# Minibinder mutations against SH3 domain-binding glutamic acid-rich-like protein

The target is SH3 domain-binding glutamic acid-rich-like protein from Neognathae.

Target sequence: MVIRVFVASSSGSVAIKKRQQDVVRFLEANRIEFEEVDITMSEEKRQWMYKNIPEDRQPAQGNPLPPQIFSDDRYCGDYDGFFESKESNTVFSFLGLKPTLASKESEP

Starting binder sequence: PTLAELERILERLVQGFWDVFVALLPLLDAAKKRGDEEGARRAQEAIDRNNRGHVEAEAIMERMMEEARRREAQ

Predicted starting complex, target first:
């Protein structure tokens, strides 16, 4: 199982960059293995991302904003979903990770 | 304006930037694929201009939001 964070590495938006960094830094701090997928470098990867976000979770208008988070090919959510999962202490569930992987934080 | 109103405006600005950026990428790619160096340079300039304009707009929004946070906190 591989967590993939779809990002725009050459975005001029500070807001987008901060959101992407917040996700990446959290995953690194918790030692969660992941890949960054840069959608500004590949039309193919951008199209894959668009196709694999469930229709009912896509924006009504406009293009989905990075970051977008997947576990293999299962859509986890966008930055708002990630942020809410941090606030609710449900990030591992959001990522599709077993509590056993994270249980060291909650067991002792 | 309230912090909530400013947050909605920022959201629209970020979405607008992203939509323009995403629309320009295929134009740059098509120009390169065609060997159209002039078209590729123009597309790249448009991307750069969109990026610079957005950076300026976000800076203004951050200042206004900081002021709104202060007003609503006190």
């Amino acid at each position: 199982m591989v967590i993939r964070v779809f990002v725009a590495s050459s975005s001029g938006s500070v807001a987008i960059k901060k959101r992407q960094q917040d996700v990446v830094r959290f995953l690194e701090a918790n030692r969660i293995e992941f890949e960054e997928v840069d959608i500004t470098m590949s039309e193919e990867k951008r199209q894959w991302m668009y196709k694999n976000i469930p229709e009912d979770r896509q924006p009504a208008q406009g293009n989905p904003l990075p970051p977008q988070i997947f576990s293999d090919d299962r859509y986890c959510g966008d930055y708002d979903g990630f942020f809410e999962s941090k606030e609710s202490n449900t990030v591992f569930s959001f990522l599709g990770l077993k509590p056993t992987l994270a249980s060291k934080e909650s067991e002792p | 304006p309230t912090l909530a109103e400013l947050e909605r405006i920022l959201e629209r600005l970020v979405q607008g930037f992203w939509d323009v950026f995403v629309a320009l990428l295929p134009l740059l790619d098509a120009a390169k694929k065609r060997g159209d160096e002039e078209g590729a340079r123009r597309a790249q300039e448009a991307i750069d201009r969109n990026n610079r304009g957005h950076v300026e707009a976000e800076a203004i929004m951050e200042r206004m939001m900081e002021e709104a946070r202060r007003r609503e906190a006190q």

All structures and binding outcomes here are computed predictions, not laboratory measurements.

## The binder's second helix

Binder H54 and E58 both touch and hydrogen-bond to target S13, and E58 also contacts target V14 and hydrogen-bonds to the backbone of target V14 and A15. What is the predicted binding outcome of H to R at position 54 with E to I at position 58?

A large reduction. The mutant cannot be placed reliably on the target. Isoleucine lacks glutamate's hydrogen-bonding group, a plausible cause, but either mutation could be responsible.

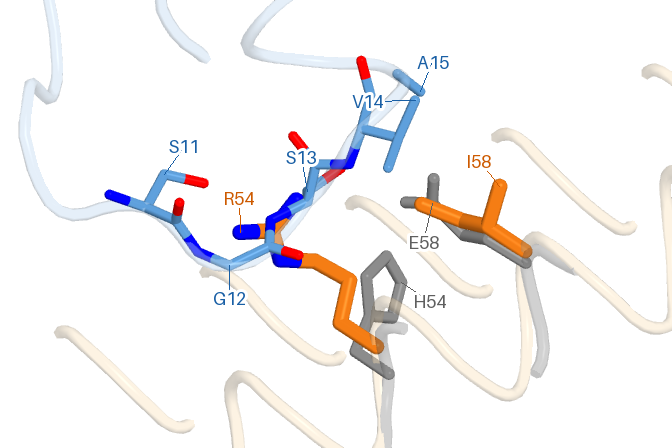
H to R at position 54 and E to I at position 58, overlaid on the earlier pose near target S13, V14 and A15, with old side chains gray, new ones orange and target residues blue. Only one of the repeated predictions is pictured each time, with dashes for its possible hydrogen bonds; the text follows the consensus of the predictions, so the two can differ.

## Along the target's N63 loop

Binder Q15 hydrogen-bonds to the backbone of target N63 and rests against target L65, while binder R63 has no lasting contact. Where does a mutant with Q to R at position 15 and R to E at position 63 land relative to the running best?

On par, by prediction, so it is not kept. Binder R15 still touches target L65 but lacks the hydrogen bond, and binder E11 gains a salt bridge to target R19. Loss and gain may cancel.

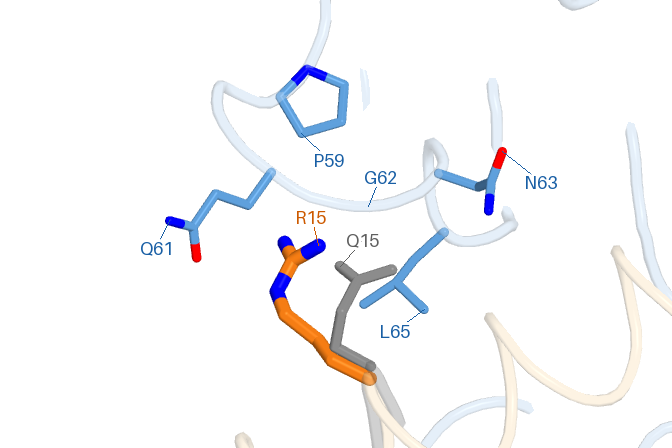
Q to R at position 15, beside target G62, N63 and L65.

Binder D19 lies against target G62 and hydrogen-bonds to both the side chain and backbone of target N63. Is D to G at position 19 enhancing, neutral or detrimental for predicted affinity?

Detrimental. Glycine only grazes target N63, and binder E58 loses its packing against target V14. New contacts from binder F21 to target S10 and S11, and from binder L25 to target T40, apparently cannot replace the lost hydrogen bonds.

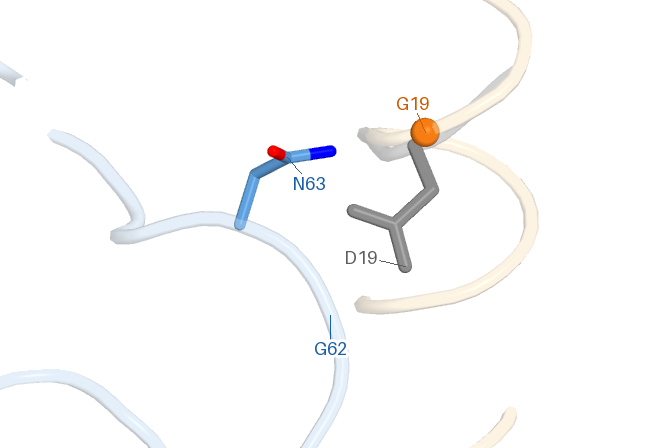
D to G at position 19, beside target G62 and N63.

## Around target I16 and G12

Binder V14 sits against target I16, and binder V55 against target G12. What happens to predicted binding with V to A at position 14 and V to R at position 55?

No meaningful shift, and the start remains the running best. Binder A14 just brushes target L65, as binder R55 does target G12. Binder Q15, H54 and E58 lose some contact, perhaps offset by new hydrogen bonds from binder N51 to the backbone of target S10 and G12.

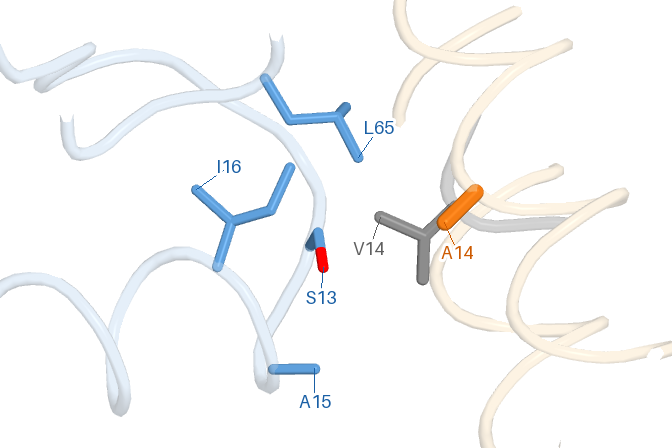
V to A at position 14, among target S13, A15, I16 and L65.

V to I at position 14 enlarges that same neighbor of target I16. Where does this mutant stand against the running best?

Far below it in the predictions, with no dependable bound arrangement. Since alanine is tolerated in the preceding pair, the likely reading is that this site has little spare room.

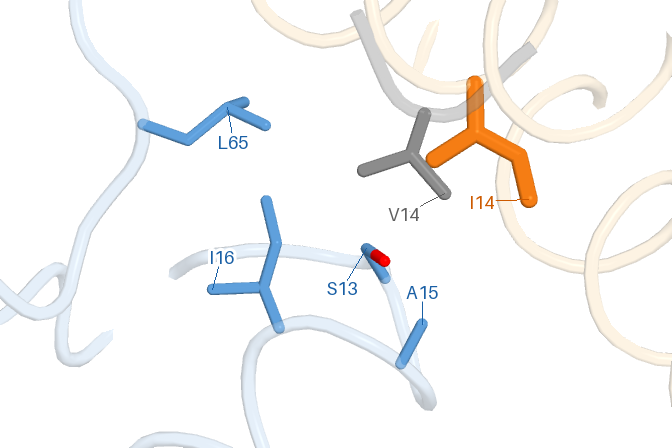
V to I at position 14, overlaid on the earlier pose near target A15, I16 and L65.

## The first helix beside target G62 to L65

D to F at position 19 puts an aromatic ring where aspartate meets target G62 and N63. Is the expected effect on affinity enhancing, neutral or detrimental?

Detrimental. The new contacts are uncertain, but phenylalanine and glycine both fall short despite their very different sizes. That suggests the position needs aspartate's hydrogen bonds.

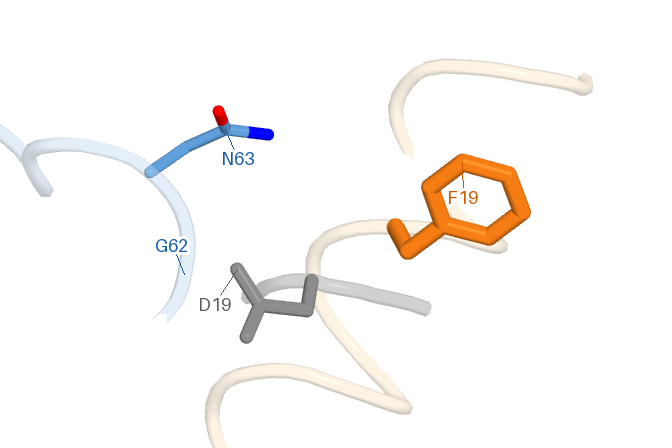
D to F at position 19, beside target G62 and N63.

Binder Q15 engages target N63 and L65, whereas binder F17 has no persistent partner on the target. What is the computed binding outcome of Q to W at position 15 with F to I at position 17?

A reduction. No trustworthy pose emerges. Tryptophan may fit poorly against the loop, or losing F17 may disturb the binder's own packing, and this pair cannot separate the two.

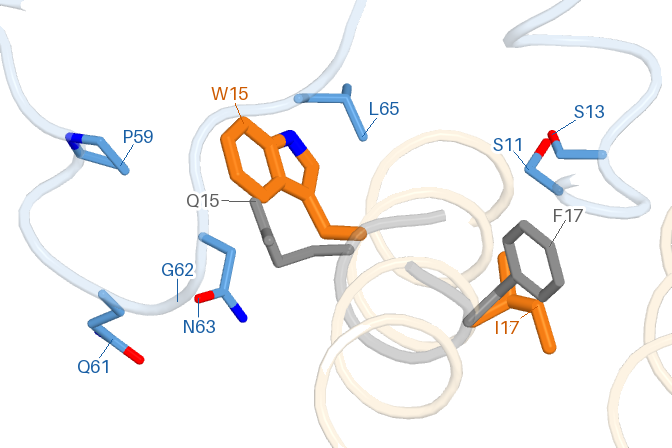
Q to W at position 15 and F to I at position 17, with target S11, S13, N63 and L65.

## The target's S13 to A15 turn and nearby surfaces

Binder V22 touches target N63, and binder E58 hydrogen-bonds to target S13, V14 and A15. Where do V to R at position 22 and E to S at position 58 leave the design relative to the running best?

Far below it, as modelled. The binder's placement is unresolved. Serine may be too short to reach glutamate's partners, though the bulky arginine could also contribute.

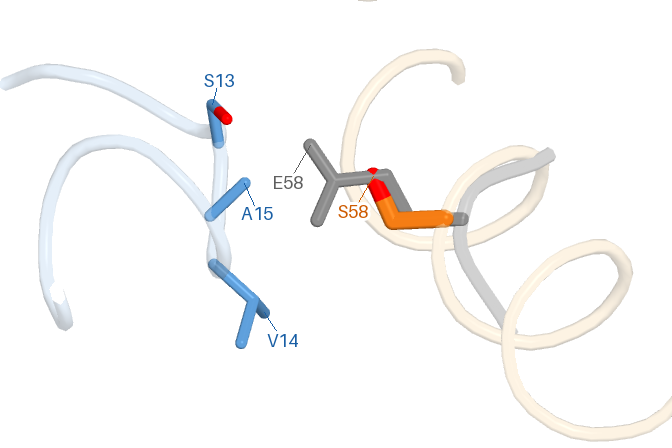
E to S at position 58, overlaid on the earlier pose beside target S13, V14 and A15.

E to Q at position 58, alone, keeps the shape of the side chain at this turn but removes its charge. How would you classify its effect on predicted affinity?

Strongly detrimental, again without a reliable pose. Target V14 and A15 begin a helix, where exposed backbone NH groups generally welcome a negative charge. Glutamate probably caps that helix end in a way a neutral amide cannot match.

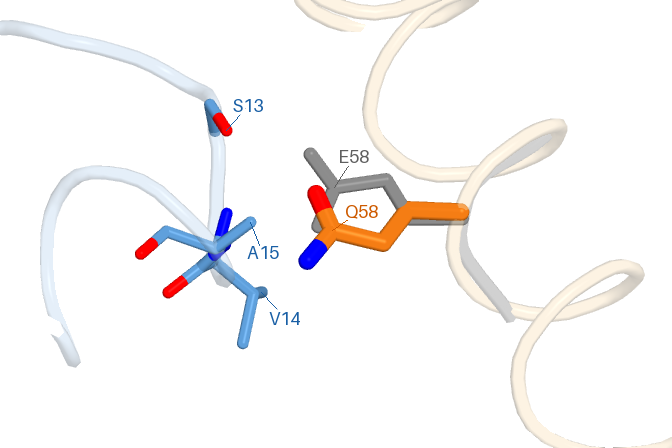
E to Q at position 58, overlaid on the earlier pose beside target S13, V14 and A15.

Binder P26 only skims target R46, while binder E58 holds the turn. What is the predicted binding outcome of P to Q at position 26 with E to K at position 58?

A large reduction. Contacts cannot be assigned with confidence. A positive lysine should suit the helix end poorly, consistent with the other replacements of E58, although its effect is not isolated here.

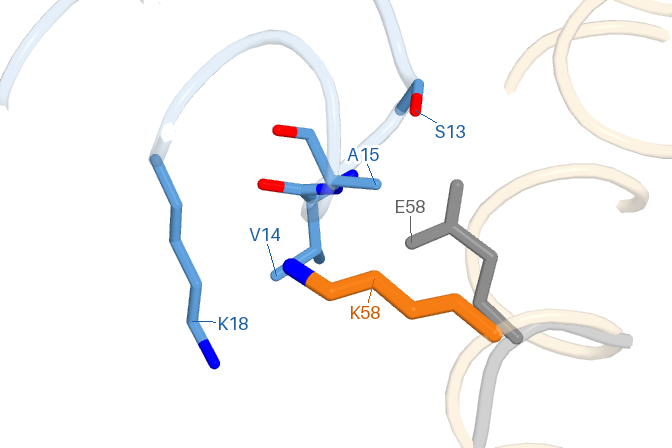
E to K at position 58, overlaid on the earlier pose near target S13, V14, A15 and K18.

## Outside the contact surface

Neither binder G16 nor binder R49 keeps in contact with the target. Where does a mutant with G to I at position 16 and R to E at position 49 land against the running best?

On par in the predictions, so the starting design stays. Neither new side chain engages the target, which probably explains the indifference.

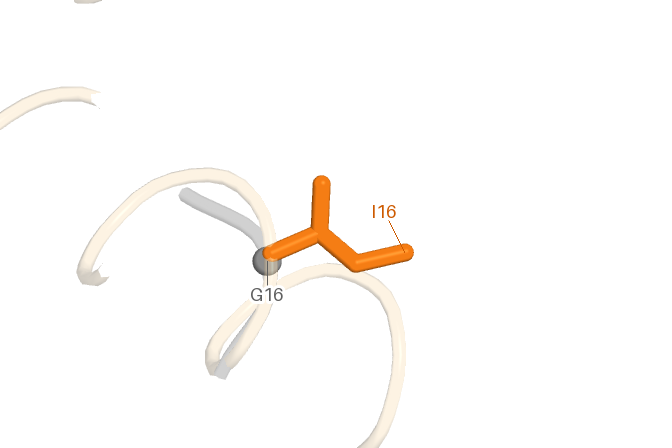
G to I at position 16, with no target residue close enough to draw.

## The patch at target R46 and beyond

P to D at position 26 replaces the first-helix proline that lightly touches target R46. Is this enhancing, neutral or detrimental for modelled affinity?

Strongly enhancing, and this mutant becomes the running best. Binder D26 forms a salt bridge with target R46. Binder F21 also gains contact with target S11, binder L25 with target T40, and binder N51 hydrogen-bonds to the backbone of target S10. The charge pair is the likely driver, and removing a proline may also let the helix settle better.

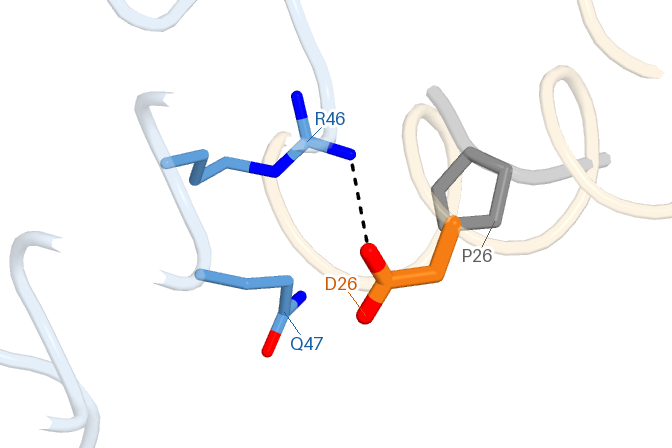
P to D at position 26, beside target R46 and Q47.

With D26 carried forward, binder L25 nestles against target T40 and R46. What does L to W at position 25 do to predicted binding?

It greatly reduces it. No convincing bound pose is found, possibly because the large indole ring cannot fit the space that leucine occupies.

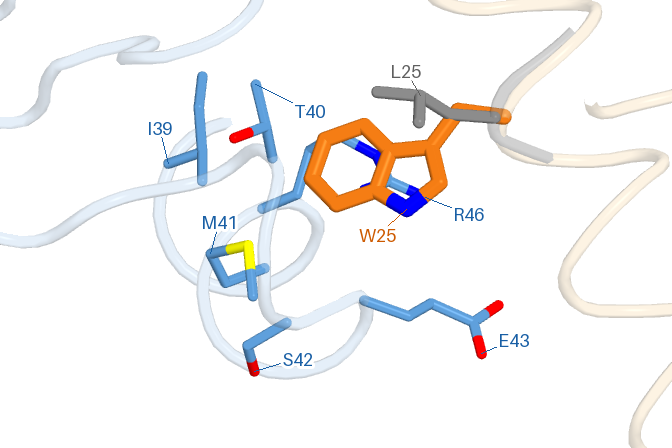
L to W at position 25, overlaid on the earlier pose near target T40, E43 and R46.

R to E at position 49, now alone, reverses a second-helix charge that has no regular target partner. Where does this mutant fall relative to the running best?

Level with it, by prediction, and it is set aside. Glutamate makes no lasting contact either, so the charge here seems to matter little.

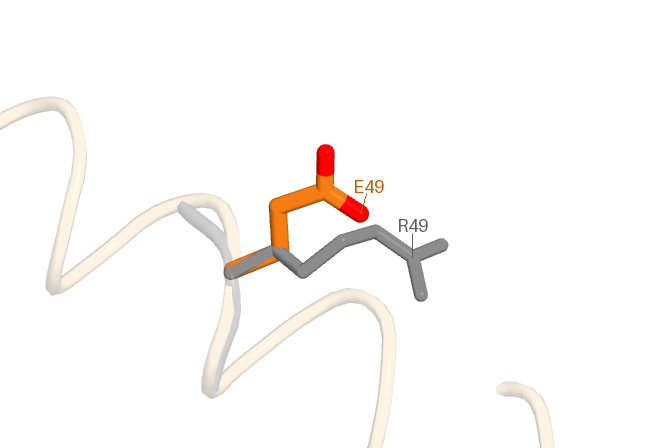
R to E at position 49, with no target residue close enough to draw.

L to N at position 25 offers target T40 and R46 a smaller, polar neighbor in place of leucine. Is the computed effect on affinity enhancing, neutral or detrimental?

Detrimental. Asparagine makes only glancing contact with target T40, M41 and R46. Binder V22 loses touch with target Y50, while binder V14 gains target L65. Taken with the tryptophan result, this suggests a need for a medium-sized hydrophobic side chain.

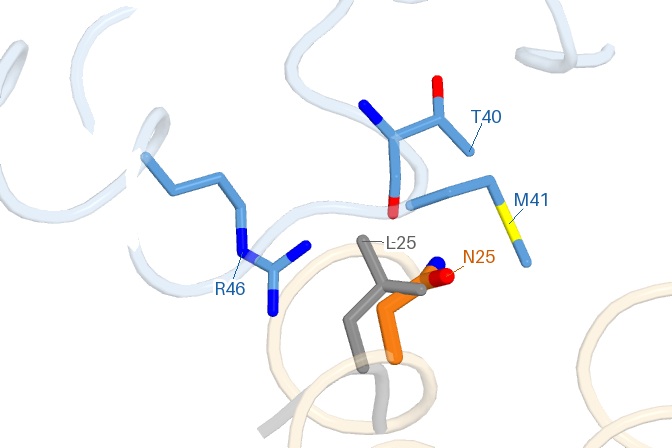
L to N at position 25, beside target T40, M41 and R46.

## The hydrophobic center

Binder W18 contacts target A8, S11, I16, I39, N63, L65 and P66 and hydrogen-bonds to the backbone of target P64, while binder L10 has no stable contact. What is the predicted binding outcome of L to F at position 10 with W to F at position 18?

An improvement, and both mutations join D26 in the running best. Binder F10 reaches target A15, and binder F18 keeps target I16, N63, L65 and P66 without the hydrogen bond. Binder E11 gains a salt bridge to target R19 and binder H54 meets target G12, while binder V22 loses target Y50. The added contact at position 10 or an easier fit at position 18 could explain the gain, but neither is tested alone.

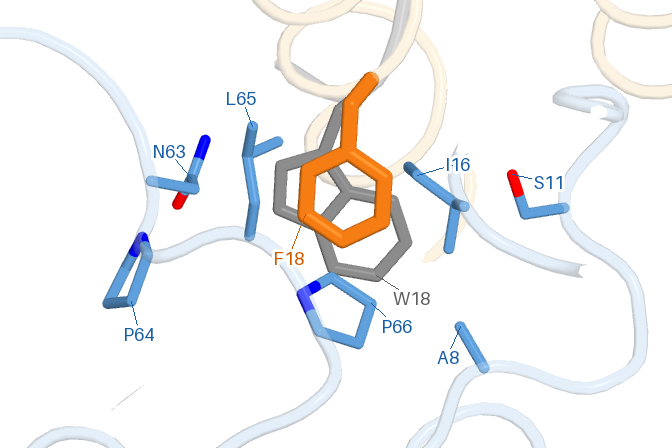
W to F at position 18, among target I16, N63, P64, L65 and P66.

## Across from target G12 and S13

V to A at position 55 shortens a side chain resting on target G12. Where does this mutant land relative to the running best?

On par, as computed, so valine stays. Alanine hardly reaches target G12, much like the earlier arginine, suggesting that this contact contributes little.

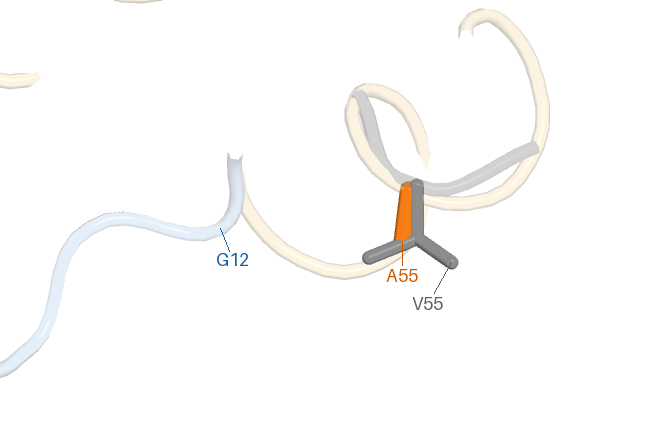
V to A at position 55, beside target G12.

In the running best, binder H54 lies against target G12 and S13. How would you classify H to T at position 54 for predicted affinity: enhancing, neutral or detrimental?

Enhancing, and the mutation is kept. Threonine touches the same target residues, so the contacts do not explain the gain. A smaller side chain may simply sit more comfortably against the loop.

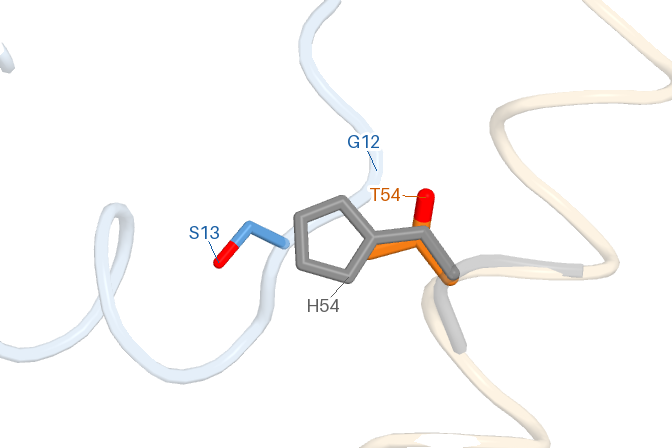
H to T at position 54, beside target G12 and S13.

## The whole interface

The overall best design carries L to F at position 10, W to F at position 18, P to D at position 26 and H to T at position 54. It is predicted to bind far better than the start, with a confidently modelled interface.

Final binder sequence: PTLAELERIFERLVQGFFDVFVALLDLLDAAKKRGDEEGARRAQEAIDRNNRGTVEAEAIMERMMEEARRREAQ

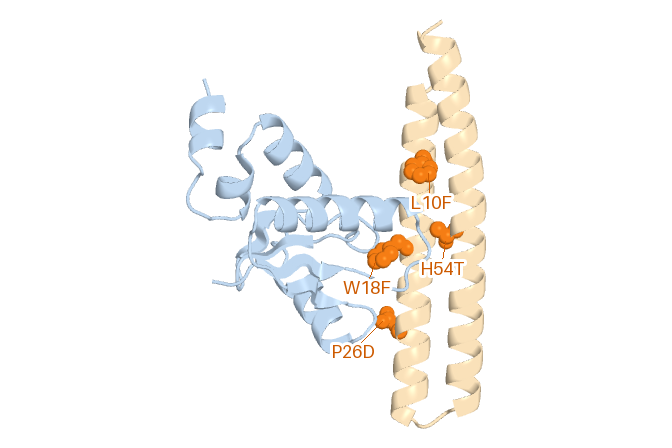
The whole final complex, with the target pale blue, the binder pale orange and side chains that differ from the start as orange spheres.

The predictions favor well-placed acidic side chains on the binder: E58 at the start of the target helix bearing V14 and A15, D19 against target N63, and D26 opposite target R46. In the final model, binder D29 also pairs with target R46, binder K33 with target E43, and binder E11 with target R19, though none of these binder positions is mutated here. Target E43 lies close to binder D26 and D29, so further negative charge there may not help.

Between these polar sites, the predictions favor hydrophobic side chains of the right size: a small V14 against target I16, an aromatic F18 against target L65 and P66 (introduced together with F10, by target A15), and a medium-sized L25 against target T40 and R46. Threonine is preferred to histidine at binder position 54, while positions 49 and 55 tolerate the replacements tried.

The changes to avoid, by these predictions, are removing the carboxylate at binder position 58 or 19, enlarging position 14, and making position 25 either very bulky or small and polar.